Client: The target is an antibiotic biosynthesis monooxygenase from Paludibaculum, perhaps one domain of it: MIAQPGKEEMVRQELLSLIEPTRAEAGNVDYFLHESIESPGHFLFYENWVSEEALAEHAQTPYLQRLGSLVPVMLTGAPRLFKLRRLA
Client: The starting binder is an antibody Fv, with its VH and VL chains: VH: QVQLVQSGAEVKKPGASVKVSCRASGYTINDYAMSWVRQAPGQGLEWMGWISAAAGKTDYSQKLQGRVTMTTDTSTNTVYMELRTLQSDDTAVYYCARVVLDIFSEEGRGTLDVWGQGTTVTVSS VL: DVVMTQSPLSLPVTLGQPASISCRSSQSLVDSDGDNYLNWFQQGPGQSPRRLIYKASNRASGVPDRFSGSGSGTDFTLKISRVEAEDVGVYYCMQTFQSPYTFGGGTKVEIK

In silico complex, binder last:
């Protein structure tokens, strides 16, 4: 996730607001927000979910839907999702 | 449970305006965008546009651009659609429908999950 | 604009028999992740539409499993495995791949 120029603090606060409600979801295992040291305003979530169904339910929550509607006015593009398998 | 309740039927003369309300319950309109869809008598469905209260953004169908205005009132959890300069071919049932976005896709991709009961607008001289 | 073409326009069916409705789009509805932004709605007589299927094949909550959606790209199908009396009405496909959202012309399902 990359904030539009001048929107970095707004994006930071909106993303931080997702932490508590997401961690309260039964299907959430891990949910950590990072900001790039080299590129302020570039954000990354590290997430672990019990299933793809749990992730899909998360995406439909009111707080994720609110985030989705704000993407055009605060981010440079749609968030990129990478599904990963832990090797180590 | 999510519900969308619309205002009552309207009869208008050509050239007038109509403003239809759509009151949401079970969620806040600041969290989800709202579409409006209309259906002329005996015809199919026509998308009119959508509004996001959170983003302060609207997207209107080109056919209706300039005649339609969508607004929100978060204090009453209500979305409004106003159509101006009415003509007889604007006679239709007008529906509000809640938008569910796919947040990992390009802007505007998603679906309509809950529909209002419809508001009949009749335009006749 | 994406043109959505449904067939048939009218589909008389016998109770308990399968039904199949086709929807074609004038351009691909698949995104880079492989998701197809095609939806199916049912409008019963005198009622507002209700969602049946989203993203081509996902049943909405509360929709019976006799309804299924399939297809990709430009060709999509809604199937009802065993038609029941409550399934009468007009079925619409709708693309939400790009603005303006557009609907198919509808397929009227009725019991013969």
């Amino acid at each position: 996730m990359i904030a539009q120029p001048g929107k970095e603090e707004m994006v930071r606060q909106e993303l931080l607001s997702l932490i508590e409600p997401t961690r309260a979801e039964a299907g959430n295992v891990d949910y950590f927000l990072h900001e790039s040291i080299e590129s302020p305003g570039h954000f990354l979530f590290y997430e672990n979910w019990v299933s793809e169904e749990a992730l899909a339910e998360h995406a439909q929550t009111p707080y994720l839907q609110r985030l989705g509607s704000l993407v055009p006015v605060m981010l440079t593009g749609a968030p990129r999702l990478f599904k990963l398998r832990r090797l180590a | 449970q999510v519900q969308l309740v619309q205002s009552g039927a309207e009869v208008k003369k050509p050239g007038a305006s109509v403003k239809v309300s759509c009151r949401a319950s079970g969620y806040t309109i600041n969290d989800y965008a709202m579409s409006w869809v209309r259906q002329a008598p005996g015809q199919g469905l026509e998308w009119m546009g959508w509004i996001s209260a959170a983003a302060g953004k609207t997207d209107y169908s080109q056919k209706l651009q300039g005649r339609v205005t969508m607004t929100t009132d978060t204090s009453t959890n209500t979305v409004y659609m106003e159509l101006r300069t009415l003509q007889s071919d604007d006679t239709a049932v007008y529906y509000c429908a809640r938008v569910v976005l796919d947040i990992f896709s390009e802007e505007g991709r998603g679906t309509l999950d809950v529909w209002g009961q419809g508001t009949t607008v009749t335009v006749s001289s | 604009d994406v043109v959505m073409t449904q067939s048939p326009l009218s589909l008389p069916v016998t109770l308990g028999q399968p039904a199949s409705i086709s929807c074609r789009s004038s351009q691909s509805l698949v995104d880079s992740d492989g998701d197809n932004y095609l939806n199916w709605f049912q409008q019963g007589p005198g009622q507002s539409p209700r969602r049946l299927i989203y993203k081509a094949s996902n049943r909405a909550s509360g929709v019976p499993d006799r309804f299924s959606g399939s297809g990709s790209g430009t060709d999509f199908t809604l199937k009802i495995s065993r038609v029941e009396a409550e399934d009468v009405g007009v079925y619409y496909c709708m693309q939400t791949f790009q603005s303006p959202y557009t609907f198919g012309g509808g397929t009227k399902v009725e019991i013969k």

Consultant: Numbering runs sequentially along each chain. In what follows, both structures and binding effects are computed inferences, not observations.

Client: Where does the antibody sit?

Consultant: On a helical stretch of the target from Ala59 to Val73 and a loop from Gly77 to Leu81. Almost all the modelled contacts come from VH. In CDR-H1, Asp31 and Tyr32 meet Gln60, Pro62, Gln65 and Arg66. In CDR-H2, Ala54, Ala55 and Lys57 lie against Leu70 and Val73. In CDR-H3, Leu101 and Ile103 cover Leu64 and Gly68, Phe104 reaches Pro79 and Leu81, and Glu107 touches Pro72. The site is largely nonpolar, with polar groups among the grease.

Client: The first mutant combines N30T, Y32L and R109Y in VH. Asn30 only grazes target Arg66, and Arg109 has no steady contact. Tyr32 packs against Pro62 and Gln65, and its side chain hydrogen-bonds to the backbone of Gln60. Is binding predicted to be stronger?

Consultant: No, it is predicted to be far weaker, so the baseline stands. The model gives no dependable placement, so new contacts can't be read. Leucine's lack of an aromatic ring at 32 may contribute, but three substitutions arrive together.

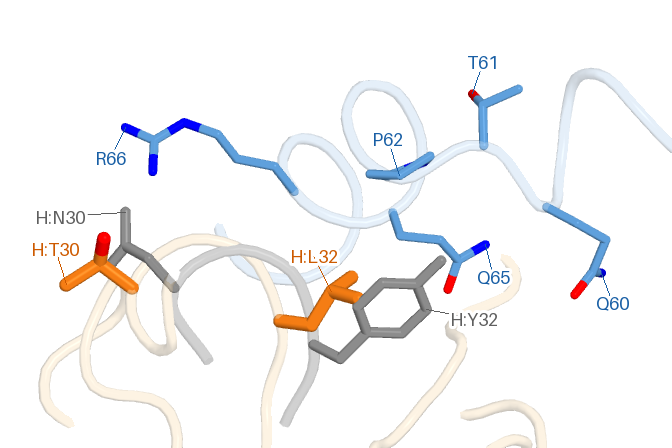
Close-up of VH Y32L and N30T near target Gln60, Thr61, Pro62, Gln65 and Arg66, with old side chains gray, new ones orange and target residues blue. Throughout, dashed lines are the polar contacts of just the one model drawn; some don't hold up in repeat predictions, and the text doesn't count them.

Client: Next, Y32F, L101A and I103V in VH. Tyr32 is as before. Leu101 packs on Gly68, and its backbone hydrogen-bonds to Gln65; Ile103 packs on Leu64 and Gly68. Which way does predicted binding move?

Consultant: Downward, and the baseline is kept. Again the modelled pose is too uncertain to interpret. A plausible reason is that alanine and valine offer less nonpolar surface than the leucine and isoleucine they replace.

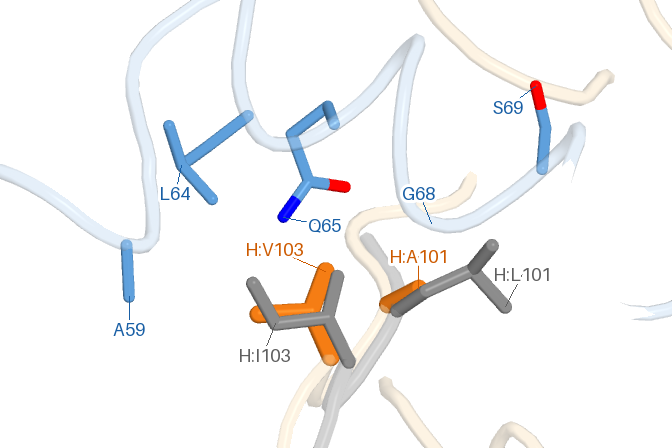
Close-up of VH I103V and L101A near target Ala59, Leu64, Gln65, Gly68 and Ser69.

Client: Now Y32F with V100L and G108Q, all in VH. Val100 merely grazes Gln65, and Gly108 has no steady contact. The predicted effect?

Consultant: Positive. This mutant becomes the baseline, carrying all three substitutions. Phe32 gives up the hydrogen bond but still packs on Pro62 and Gln65. Leu100 now packs on Gln60 and Gln65, Gln108 reaches Val71, and Ile103 adds Gln65, while Glu107 loses Pro72. The larger side chains at 100 and 108 probably help by covering more of the target.

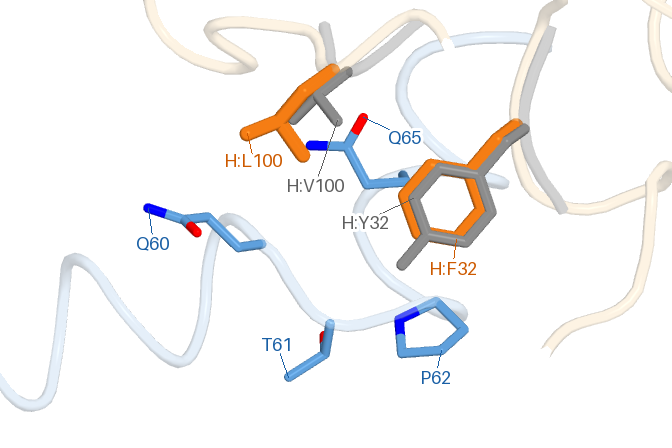
Close-up of VH Y32F and V100L near target Gln60, Thr61, Pro62 and Gln65.

Client: On that baseline, D31E, S52A and V99A in VH. Asp31 packs on Pro62 and Arg66 and shares a backbone-to-backbone hydrogen bond with Arg66. Ser52 lightly touches Ser69, and Val99 lightly touches Gln65. Does the mutant appear to bind more strongly?

Consultant: No, the prediction is weaker binding, and the baseline is unchanged. Glu31 keeps Pro62 and the backbone bond but not its packing on Arg66; Ala52 and Ala99 keep their light touches. Leu101 loses Gly68 and Ile103 loses Gln65, while Gln108 swaps Val71 for Pro72 and a hydrogen bond to Gly68's backbone. The lost nonpolar packing by Leu101 may outweigh that gain.

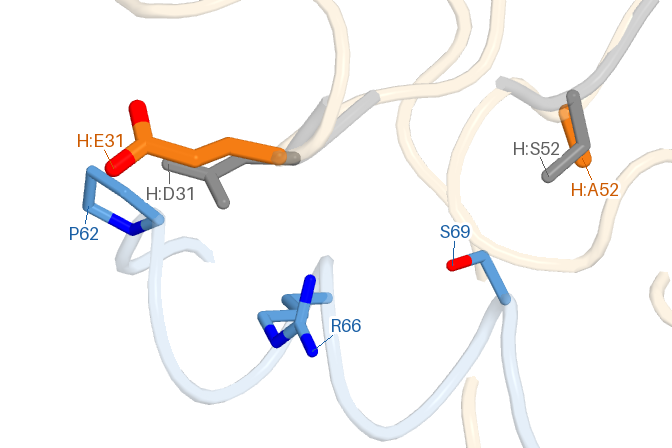
Close-up of VH D31E and S52A near target Pro62, Arg66 and Ser69.

Client: Then F32M, A54P and L100V in VH. Phe32 packs on Pro62 and Gln65, Ala54 on Leu70, and Leu100 on Gln60 and Gln65. In which direction does this push predicted binding?

Consultant: Downward; none of the three is carried forward. Met32 holds both of its contacts, but Pro54 moves from Leu70 to Ser69 and Val100 keeps only Gln60. Lys57 loses Val73 and Leu101 loses Gly68, despite a new backbone hydrogen bond from Asn30 to Arg66 and new packing of Ile103 on Ala59. Valine's smaller size may explain the lost Gln65 contact.

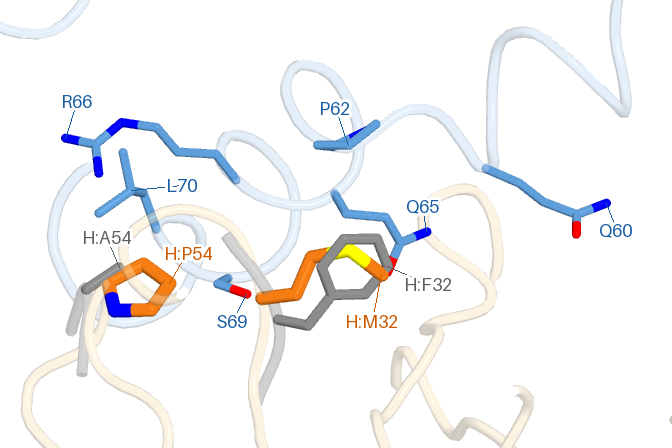
Close-up of VH F32M and A54P near target Gln60, Pro62, Gln65, Arg66, Ser69 and Leu70.

Client: D31Q, S52T and F104V in VH come next. Asp31 and Ser52 have the contacts already described, and Phe104 packs on Pro79 and Leu81. The effect?

Consultant: Negative, with a large predicted loss, so the baseline holds. Gln31 keeps Pro62 and the backbone bond but drops its packing on Arg66. Thr52 now packs on Ser69, yet Val104 only skims Ala78, Pro79 and Leu81. Ile103 and Gln108 also lose Gln65 and Val71. Valine is smaller than phenylalanine and has no polar side-chain group to compensate, which may matter here.

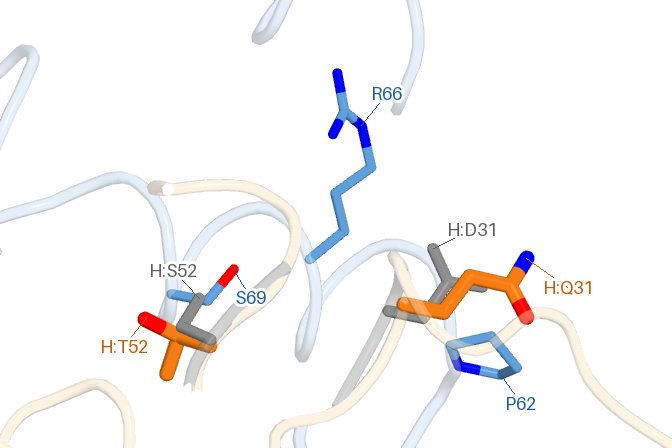
Close-up of VH D31Q and S52T near target Pro62, Arg66 and Ser69.

Client: What about N30D, A33I and K57L in VH? Asn30 lightly touches Arg66, Ala33 lightly touches Ser69, and Lys57 packs on Val73. Is stronger binding predicted?

Consultant: Yes, it appears to bind more strongly, and all three substitutions join the baseline. Ile33 packs on Ser69, Leu57 covers both Pro72 and Val73, and Asp30 still makes only light contact. Gln108 trades Val71 for Pro72 and a side-chain hydrogen bond to Gly68's backbone; Ile103 trades Gln65 for Ala59. Uncharged leucine likely suits the Pro72 and Val73 surface better than lysine.

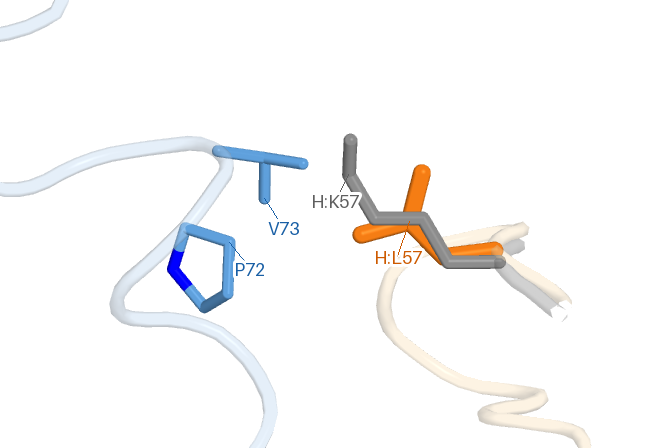
Close-up of VH K57L near target Pro72 and Val73.

Client: Now F32Y, V99I and R109P in VH. Phe32 packs on Pro62 and Gln65, Val99 brushes Gln65, and Arg109 touches nothing steadily. Which direction?

Consultant: Sharply downward in the prediction, so Phe32, Val99 and Arg109 stay. There is no trustworthy pose, and the contacts can't explain the drop. Tyr32 is already present in the starting design, so tyrosine alone need not be the cause.

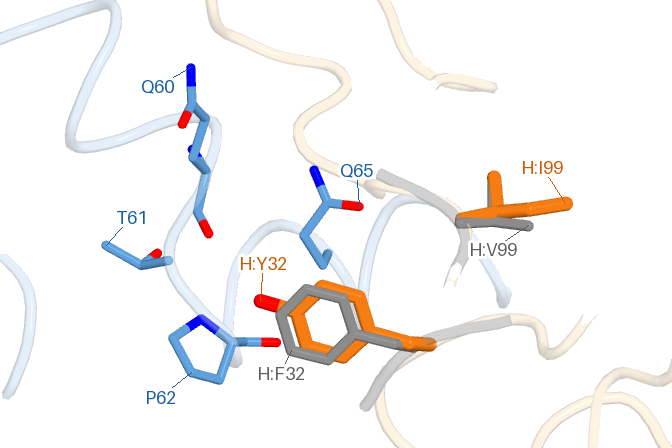
Close-up of VH F32Y and V99I, laid onto the earlier design's pose, near target Gln60, Thr61, Pro62 and Gln65.

Client: L57F and I103T in VH, with Y54F in VL. VH Leu57 packs on Pro72 and Val73, VH Ile103 on Ala59 and Leu64, and framework VL Tyr54 grazes Gln60. In a word?

Consultant: Negative, again by a large predicted margin; the baseline remains. All three new residues lack steady contact, and VH Leu101 loses Ser69. Threonine is smaller and more polar than isoleucine, a likely poor match for Leu64.

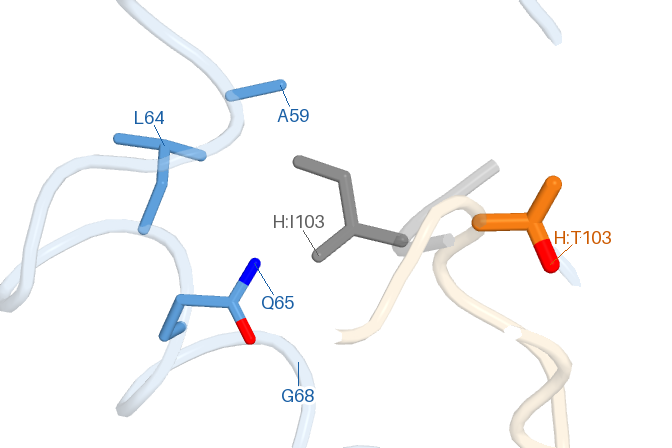
Close-up of VH I103T near target Ala59, Leu64, Gln65 and Gly68.

Client: I33W, L101K and S105N in VH. Ile33 packs on Ser69. Leu101 packs on Gly68 and Ser69, with its backbone bonded to Gln65. Ser105 skims Ala78. Does the mutant appear stronger?

Consultant: No, it is predicted to bind far more weakly, and the baseline stays. Trp33 keeps Ser69, Asn105 still skims Ala78, and Lys101 keeps Gly68 and the backbone bond but loses Ser69. Glu106 even gains a salt bridge with Arg80, while Ile103 adds Gln65 and Gln108 adds Val71. Those gains don't explain the result; placing lysine's charge where leucine packs may.

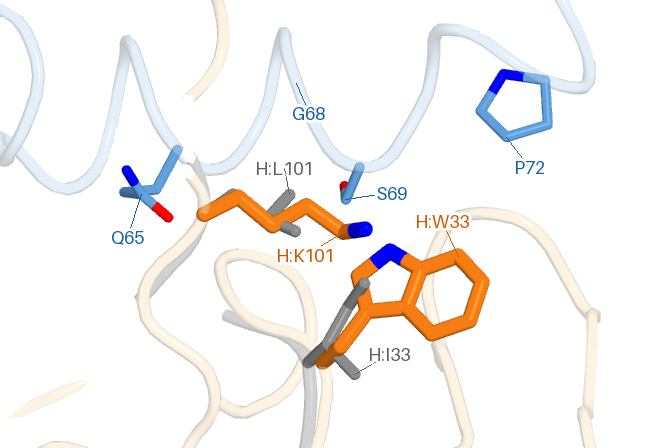
Close-up of VH L101K and I33W near target Gln65, Gly68, Ser69 and Pro72.

Client: T28S and Q108I in VH, plus D33K in VL. VH Thr28 and VL Asp33 have no steady contact. VH Gln108 packs on Pro72, and its side chain hydrogen-bonds to Gly68's backbone. Where does predicted binding go?

Consultant: Nowhere; it stays about level, and the baseline is retained. Ile108 loses the hydrogen bond and only skims Pro72, while the other two still touch nothing steadily. The Gln108 contacts may therefore contribute little, or another change may offset their loss.

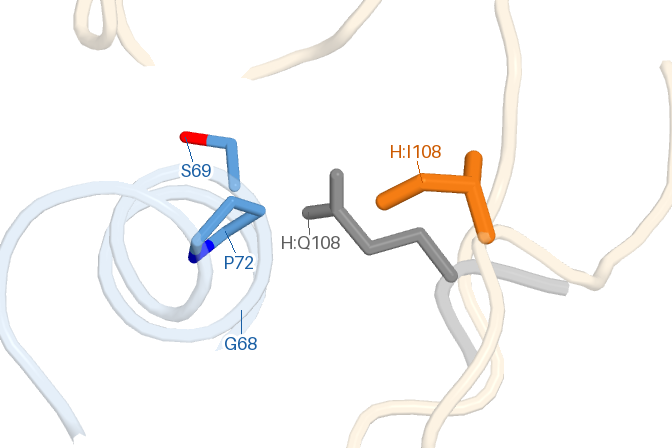
Close-up of VH Q108I near target Gly68, Ser69 and Pro72.

Client: L57S, V99G and L100Y in VH. Leu57 packs on Pro72 and Val73, Val99 brushes Gln65, and Leu100 packs on Gln60 and Gln65. The predicted effect?

Consultant: Negative, and strongly so; nothing carries forward. The pose is unreliable, leaving no new contacts to compare. Small, polar serine is probably a poor replacement for leucine beside Pro72 and Val73, though the trio can't be separated.

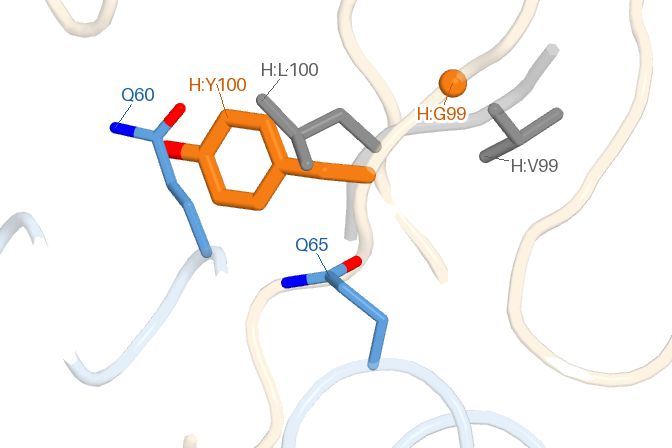
Close-up of VH L100Y and V99G near target Gln60 and Gln65.

Client: S52Q, L100F and F104L in VH. Ser52 lightly touches Ser69, Leu100 packs on Gln60 and Gln65, and Phe104 packs on Pro79 and Leu81. Is this mutant predicted to bind more strongly?

Consultant: No, far more weakly, so the baseline is untouched. Gln52 packs on and hydrogen-bonds with Ser69, and Phe100 keeps both glutamines. However, Leu104 only grazes Ala59 and Leu81, Ala54 loses Leu70, Ala55 loses Val73, and Leu57 loses Pro72. Glutamine's extra bulk may disturb its CDR-H2 neighbours.

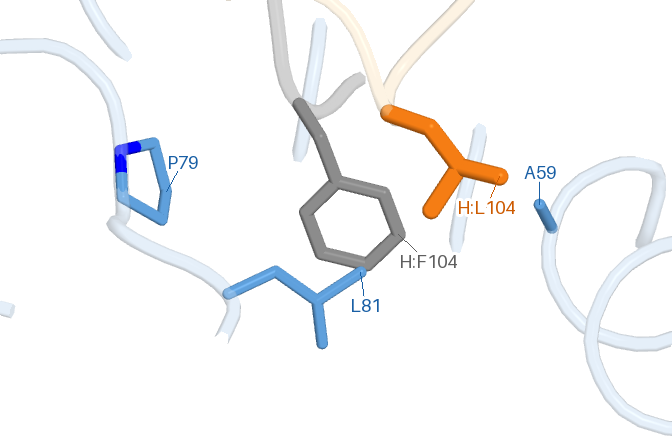
Close-up of VH F104L near target Ala59, Pro79 and Leu81.

Client: D31G, S52G and L101W in VH. Asp31 packs on Pro62 and Arg66 beside its backbone bond, Ser52 skims Ser69, and Leu101 packs on Gly68 and Ser69 with its backbone bonded to Gln65. Which direction?

Consultant: Steeply downward by prediction; the baseline keeps its residues. Gly31 retains only the backbone bond, and Gly52 has no steady contact. Trp101 preserves all of Leu101's contacts. Ala54 gains Arg66, but Ala55 loses Val73 and Gln108 loses its bond to Gly68. Glycine has no side chain to replace Asp31's packing, a likely part of the loss.

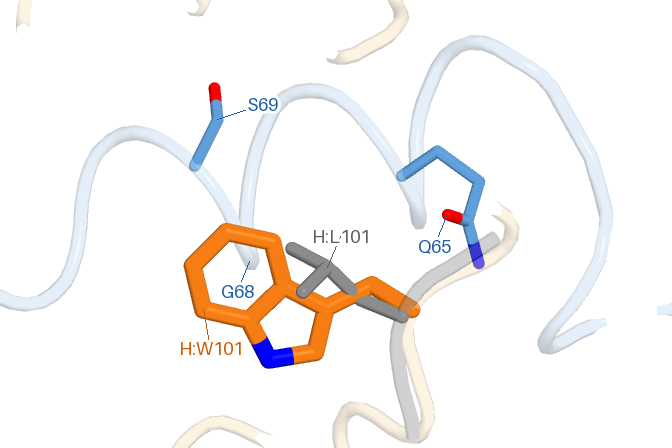
Close-up of VH L101W near target Gln65, Gly68 and Ser69.

Client: F104N, S105A and E107G in VH. Phe104 packs on Pro79 and Leu81, Ser105 skims Ala78, and Glu107 now has no steady contact. The effect?

Consultant: Positive. The mutant is predicted to bind better, and all three substitutions enter the baseline. Asn104 still packs on Leu81, and its side chain hydrogen-bonds to Pro79's backbone. Glu106 gains packing on Ala78 and a side-chain hydrogen bond to its backbone. Ala105 still skims Ala78, and Gly107 touches nothing steadily. Polar asparagine probably suits the exposed backbone of this loop.

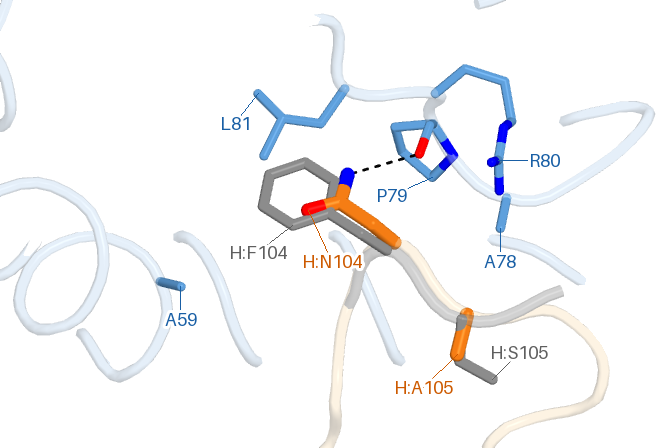
Close-up of VH F104N and S105A near target Ala59, Ala78, Pro79, Arg80 and Leu81.

Client: Last, D30P, D31Y and S52Y in VH. Asp30 brushes Arg66, Asp31 packs on Pro62 and Arg66 with its backbone bond, and Ser52 skims Ser69. Does predicted binding strengthen?

Consultant: No, it appears far weaker, and the baseline stands. Tyr31 keeps all of Asp31's contacts, Tyr52 packs on Ser69, and Pro30 skims Arg66 and Ser69. But Leu57 loses Pro72, Leu101 loses Ser69, and Gln108 loses its bond to Gly68. The added aromatic bulk may disturb these neighbours.

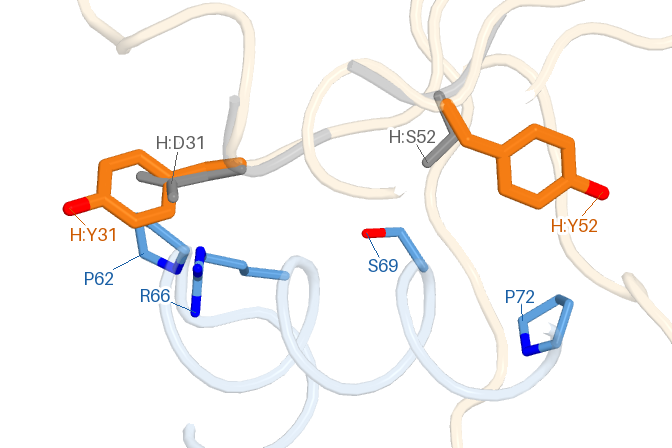
Close-up of VH D31Y and S52Y near target Pro62, Arg66, Ser69 and Pro72.

Client: Which design finishes best?

Consultant: The mutant that brought in F104N, S105A and E107G. It is predicted to bind far better than the start, with a confident modelled interface. Its VH also carries N30D, Y32F, A33I, K57L, V100L and G108Q; VL is unchanged.
The final design, VH and VL: VH: QVQLVQSGAEVKKPGASVKVSCRASGYTIDDFIMSWVRQAPGQGLEWMGWISAAAGLTDYSQKLQGRVTMTTDTSTNTVYMELRTLQSDDTAVYYCARVLLDINAEGQRGTLDVWGQGTTVTVSS VL: DVVMTQSPLSLPVTLGQPASISCRSSQSLVDSDGDNYLNWFQQGPGQSPRRLIYKASNRASGVPDRFSGSGSGTDFTLKISRVEAEDVGVYYCMQTFQSPYTFGGGTKVEIK

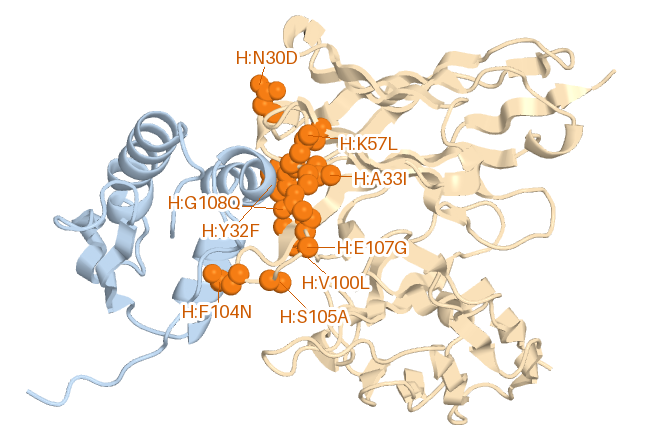
The whole final complex, with the target pale blue, the binder pale orange and the side chains that differ from the start shown as orange spheres.

Client: So what does this target want from a binder?

Consultant: The predictions favor a nonpolar VH surface with a few well-placed polar groups. At 32, an aromatic residue looks best for Pro62 and Gln65: Phe32 is in the final design, while the methionine and leucine mutants fall behind. Leu57 suits Pro72 and Val73, Leu100 suits the two glutamines, and Leu101 and Ile103 cover the helix from Ala59 to Ser69. Every replacement tried for those four leucines and isoleucine, once in place, belongs to a losing mutant, whether smaller, more polar or aromatic.

Near the loop, Asn104 and Glu106 appear useful because their side chains reach backbone groups at Pro79 and Ala78. Valine and leucine at 104 both appear in losing mutants. Asp31 is worth keeping beside Pro62 and Arg66, and so is small Ser52 near Ser69, since every alternative tried at either position loses. Position 108 looks more tolerant, with the isoleucine mutant coming out level.

The predictions advise against trimming the nonpolar core, putting charge at 101, or adding bulk at 52. The doubt is that every mutant changes three positions at once, so these are patterns across groups, not proven effects of single residues.